# Side-chain replacements in a nanobody against a GntR regulator-like protein

The site on this Pseudomonadota GntR regulator-like protein poses a mixed chemical problem: its helices and loops set hydrophobic side chains beside charged and polar groups. A binder must cover the former without leaving the latter short of hydrogen-bond partners. All structures and binding outcomes here are computed predictions, and none is measured.

Target sequence: MHSTTSKRAAILAMQPLYLQIKDDIRANIVEGTYKADDKLPSEHEMVLMYNASRTTIRQSIKDLQNEGLVYTIPGKGTFISRPKVSQTLLSLQGFGEAMSPNGHETYSTIISQRYGIADKLVQNKLRLTQSQIFELQRIRYLDREPISLDVTYLPSDVGSKLENEDLTGKDLFMLLESRLGIALGNAEVQLEAILAGDNLAHLLNIEQGSPILRMERLTYTSLGVPLDFEYLYYRGDYLKYSLLLSRHGG

Starting nanobody (VHH): EVQLVESGGGLVQPGGSLRLSCAASGFTISKYFMSWVRQAPGKGLEWIGRIAILGGTAYNPSLKSLVTISRDNSKNTLYLQMNSLRAEDTATYYCARAKVVSDSDGTDDGALDYWGQGTTVTVSS

Numbering is sequential along each chain. Every replacement is made in the binder's complementarity-determining regions (CDRs), starting from the best design so far.

## Round 1: Val101→Ile and Gly106→Ile

In CDR3, Val101 grazes target Asn51, and Gly106 grazes target Ser53, Thr55 and Thr56. The predicted effect of the pair is unfavorable for binding. The variant cannot be placed reliably on the target, so contacts offer no explanation. Neither replacement is kept.

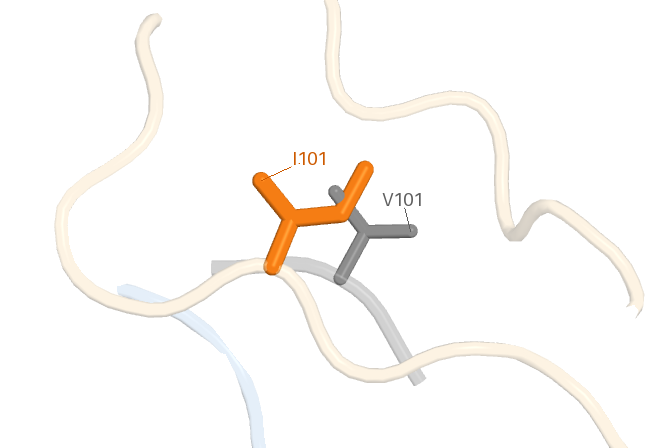
Val101→Ile, with the old side chain gray and the new one orange; target residues, blue in other close-ups, are too distant to appear. Each close-up shows one of several predicted models, with close polar atoms joined by dashes; only those that persist from model to model count as bonds in the text.

## Round 2: Gly56→Arg and Gly106→Met

Gly56 in CDR2 hydrogen-bonds through its backbone to target Asp24, while Gly106 skims the site. Compared with the best design so far, the pair is predicted to reduce affinity and is dropped. No dependable binding geometry emerges, and the two effects cannot be separated.

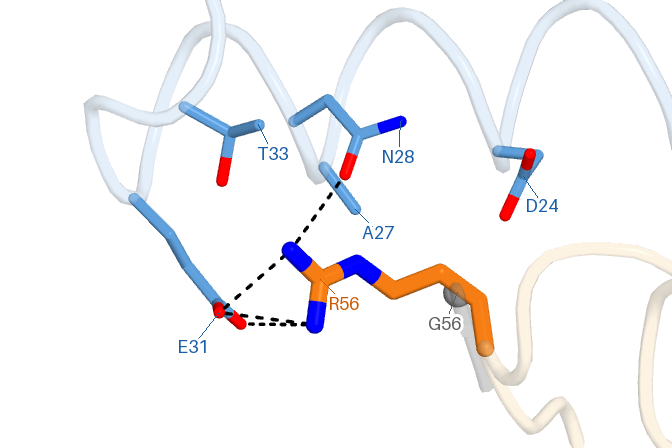
Gly56→Arg with target Asp24, Ala27, Asn28 and Glu31.

## Round 3: Gly56→Thr and Gly106→Leu

The same glycines change, one bonded to target Asp24 and one near target Ser53. Next to the best design so far, this variant is predicted to bind about equally well. Thr56 hydrogen-bonds to target Asp24 and meets Ala27, while Leu106 finds no lasting partner. Hydrogen bonds also appear elsewhere, to target Asn51 and Arg54, without evident benefit. Both glycines stay.

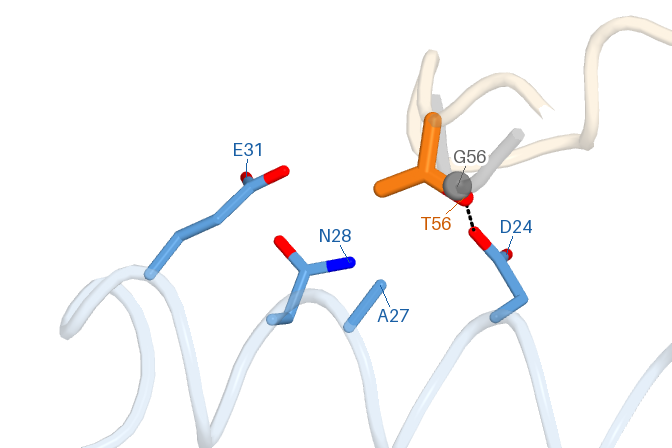
Gly56→Thr with target Asp24, Ala27, Asn28 and Glu31.

## Round 4: Asp109→Tyr

Asp109 in CDR3 has no stable contact with the target. All told, the variant is predicted to bind far more strongly, and it is carried forward.

Tyr109 lies along target Ala13, Met14, Gln15 and Pro16. An aromatic ring probably covers this largely nonpolar loop better than a carboxylate, which prefers water. The binder also shifts: its Asp108 gains a backbone-to-backbone hydrogen bond with target Leu17, and its Leu45 and Leu112 reach target Arg8 and Leu12, respectively. Binder Trp47 loses target Met14, and binder Val100 loses target Asn51.

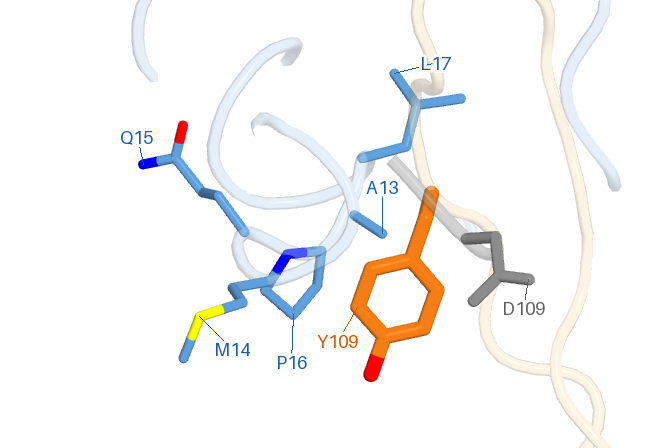
Asp109→Tyr with target Ala13 through Leu17.

## Round 5: Ala111→Thr

Ala111 in CDR3 brushes target Ala9. In short, the prediction is likely no change in binding. Thr111 holds no persistent contact, which may explain the indifference, and alanine stays.

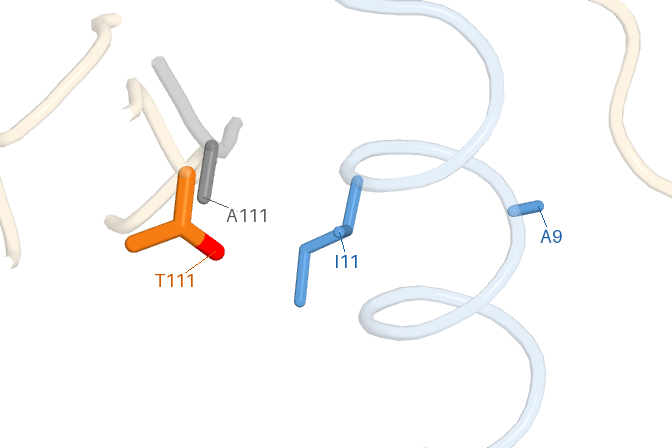
Ala111→Thr with target Ala9 and Ile11.

## Round 6: Leu54→Asn

Leu54 in CDR2 nestles among target Asp24, Tyr34, Met49 and Tyr50, its backbone hydrogen-bonding to target Asp24 and Asn28. Assessed against the target, the variant shows a large loss in predicted affinity. Its placement is uncertain, but a polar amide is probably a poor substitute for leucine among aromatic rings and methionine. Leucine stays.

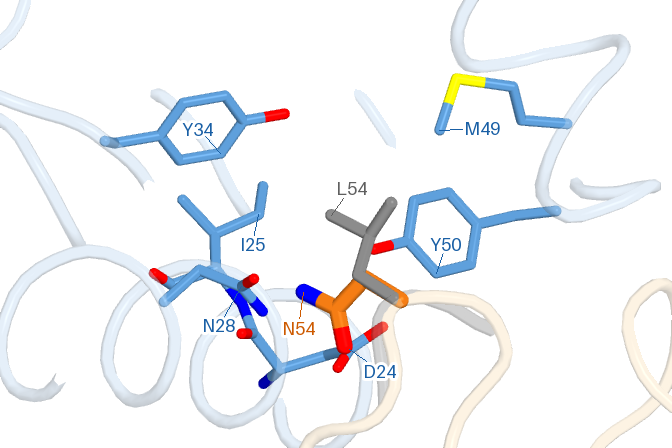
Leu54→Asn laid onto the earlier design's pose, with target Asp24, Tyr34, Met49 and Tyr50.

## Round 7: Gly56→Arg

Gly56, its backbone still bonded to target Asp24, now changes alone. The computed effect is unfavorable for binding. Arg56 keeps that bond, forms a salt bridge with target Asp23 and rests against Asp24 and Ala27. The pose shifts, bringing binder Leu54 against target Ile25 and Asn28. These added contacts do not explain the loss; possibly the loop accommodates long arginine less easily than glycine or threonine. Glycine stays.

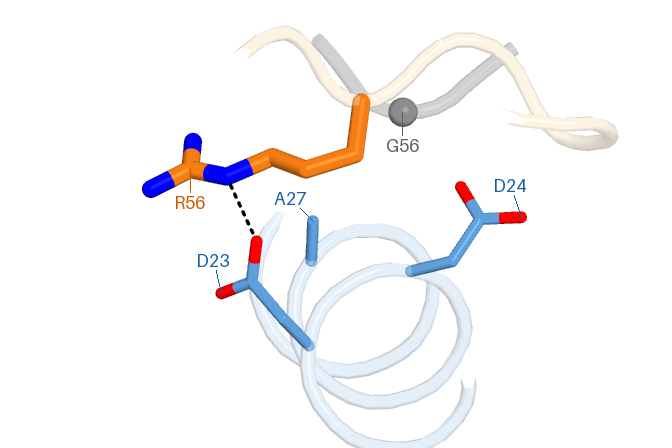
Gly56→Arg with target Asp23, Asp24 and Ala27.

## Round 8: Phe33→Tyr and Arg50→Glu

Phe33 in CDR1 sits against target Leu17, Gln20 and Tyr50, and Arg50 in CDR2 lightly contacts target Gln20 and Asp23. Compared with the best design so far, the pair is predicted to reduce affinity sharply and is dropped. No reliable pose results. Burying a hydroxyl, or placing a carboxylate near target Asp23, could be costly, but neither replacement is tested alone.

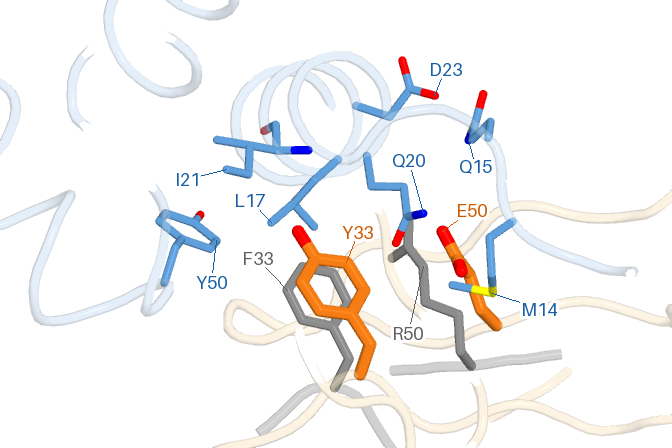
Phe33→Tyr and Arg50→Glu with target Leu17, Gln20, Asp23 and Tyr50.

## Round 9: Asp108→Glu and Asp113→Tyr

In CDR3, Asp108 lies against target Leu17 and hydrogen-bonds to its backbone and to target Ser53 and Thr56. Asp113 just reaches target Thr5. Next to the best design so far, the variant is predicted to bind better, and both replacements are kept.

Glu108 preserves those bonds and adds close contact with target Ser53, while Tyr113 has no settled partner. Binder Leu45 loses target Arg8. The longer acid may fit this hydroxyl-bearing patch more comfortably, although this round cannot assign the credit.

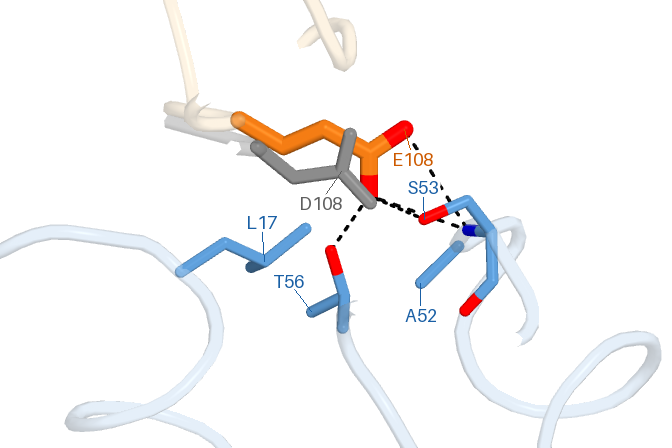
Asp108→Glu with target Leu17, Ala52, Ser53 and Thr56.

## Round 10: Asp103→Leu and Tyr113→Gln

Neither CDR3 residue consistently touches the target. All told, the variant is expected to bind about the same. Leu103 remains unengaged and Gln113 only brushes target Ala9, suggesting that both are peripheral. Neither is kept.

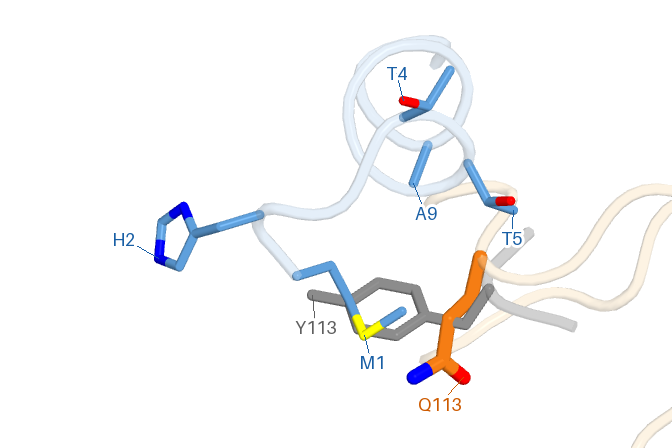
Tyr113→Gln with target His2, Thr4, Thr5 and Ala9.

## Round 11: Ile53→Pro and Tyr113→Asp

Ile53 in CDR2 contacts target Tyr50 and makes a backbone hydrogen bond to target Asp24; binder Tyr113 is unengaged. The prediction, in brief, is likely no change in binding. Pro53 keeps the ring contact but loses the bond, consistent with proline's lack of an amide hydrogen, and Asp113 gains no partner. Neighboring backbone bonds may suffice to hold the loop. The pair is not adopted.

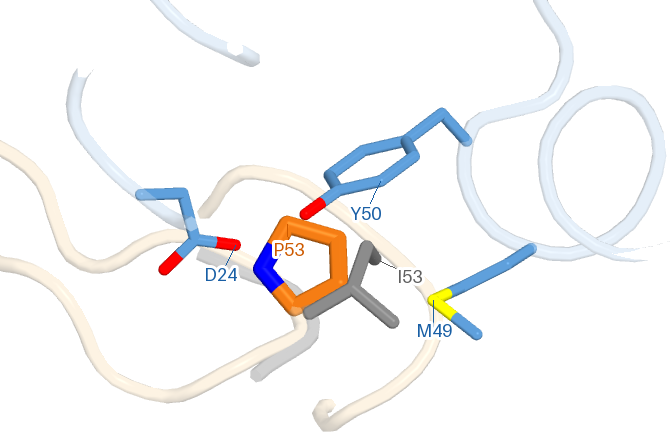
Ile53→Pro with target Asp24, Met49 and Tyr50.

## Round 12: Asp103→Asn and Tyr113→Asp

Both outgoing residues lack regular target contacts. Modelled against the target, the variant shows essentially no change in affinity and is not kept. Asn103 stays unengaged, and Asp113 merely grazes target Thr4. Restoring this aspartate again costs nothing evident, which points toward Glu108 as the source of the round 9 gain.

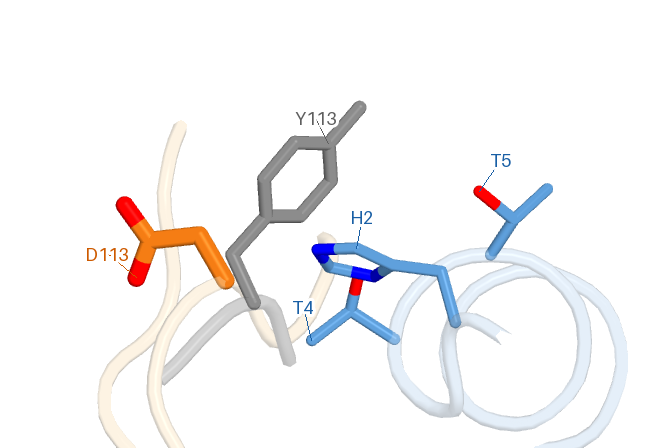
Tyr113→Asp with target His2, Thr4 and Thr5.

## Round 13: Ala111→Tyr and Tyr113→Asp

Neither Ala111 nor Tyr113 now holds a lasting target contact. The predicted effect is neutral for binding. Tyr111 leans on target Arg8, a contact perhaps too exposed to matter, and Asp113 remains unpartnered. Neither is adopted.

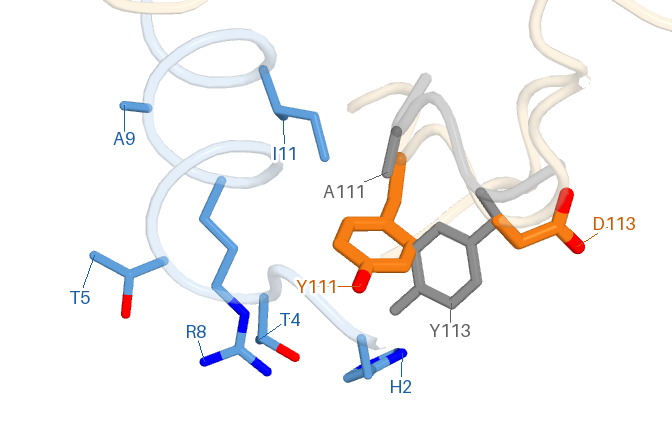
Ala111→Tyr and Tyr113→Asp with target Thr4, Thr5, Arg8 and Ala9.

## Round 14: Gly110→Leu and Tyr114→Trp

In CDR3, Gly110 skims target Ala13 and Gln20, while Tyr114 has no stable partner. Compared with the best design so far, the pair is predicted to enhance affinity, and both are kept.

Leu110 settles against target Leu17 and Gln20, Trp114 stays unengaged, and binder Trp47 gains contact with target Leu12. Leucine plausibly covers helix surface that glycine leaves open, but no variant separates its contribution from that of Trp114.

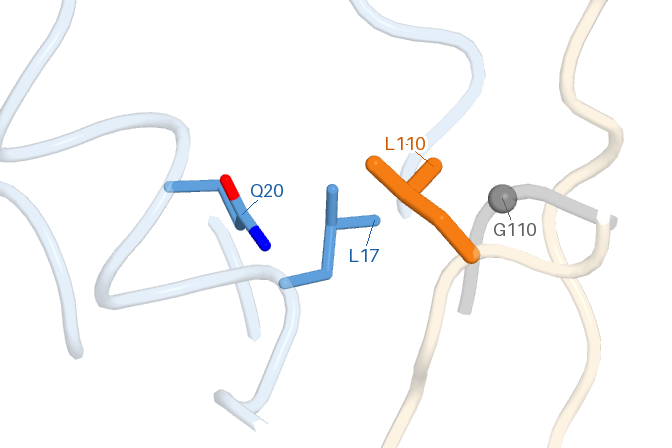
Gly110→Leu with target Leu17 and Gln20.

## Combined replacements: Asp108→Glu, Asp109→Tyr, Gly110→Leu, Asp113→Tyr and Tyr114→Trp

The round 14 variant is the best overall. It has a confidently modelled interface and is predicted to bind far better than the start.

Final sequence: EVQLVESGGGLVQPGGSLRLSCAASGFTISKYFMSWVRQAPGKGLEWIGRIAILGGTAYNPSLKSLVTISRDNSKNTLYLQMNSLRAEDTATYYCARAKVVSDSDGTEYLALYWWGQGTTVTVSS

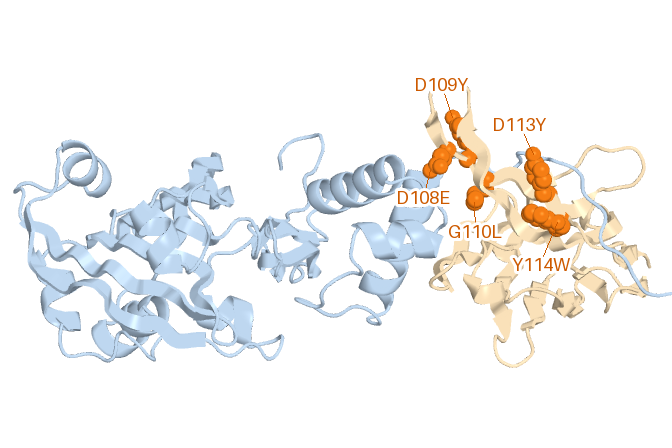
The final complex, with the target pale blue, the binder pale orange and side chains that differ from the start as orange spheres.

In the binder's CDR3, the predictions most clearly favor an aromatic residue at 109, against target Gln15 and Pro16. Paired replacements also support glutamate at 108, bonding to target Ser53 and Thr56, and leucine at 110, over target Leu17 and Gln20. Binder positions 103, 111 and 113 appear tolerant.

Elsewhere, they favor hydrophobic Leu54 among target Tyr34, Met49 and Tyr50, a small residue at 56, and CDR2 backbone hydrogen bonds to target Asp24. Binder Phe33 and Arg50 complete the interface around target Gln20. The predictions argue against asparagine at binder position 54, arginine at 56 despite its salt bridge, and tyrosine at 33 combined with glutamate at 50.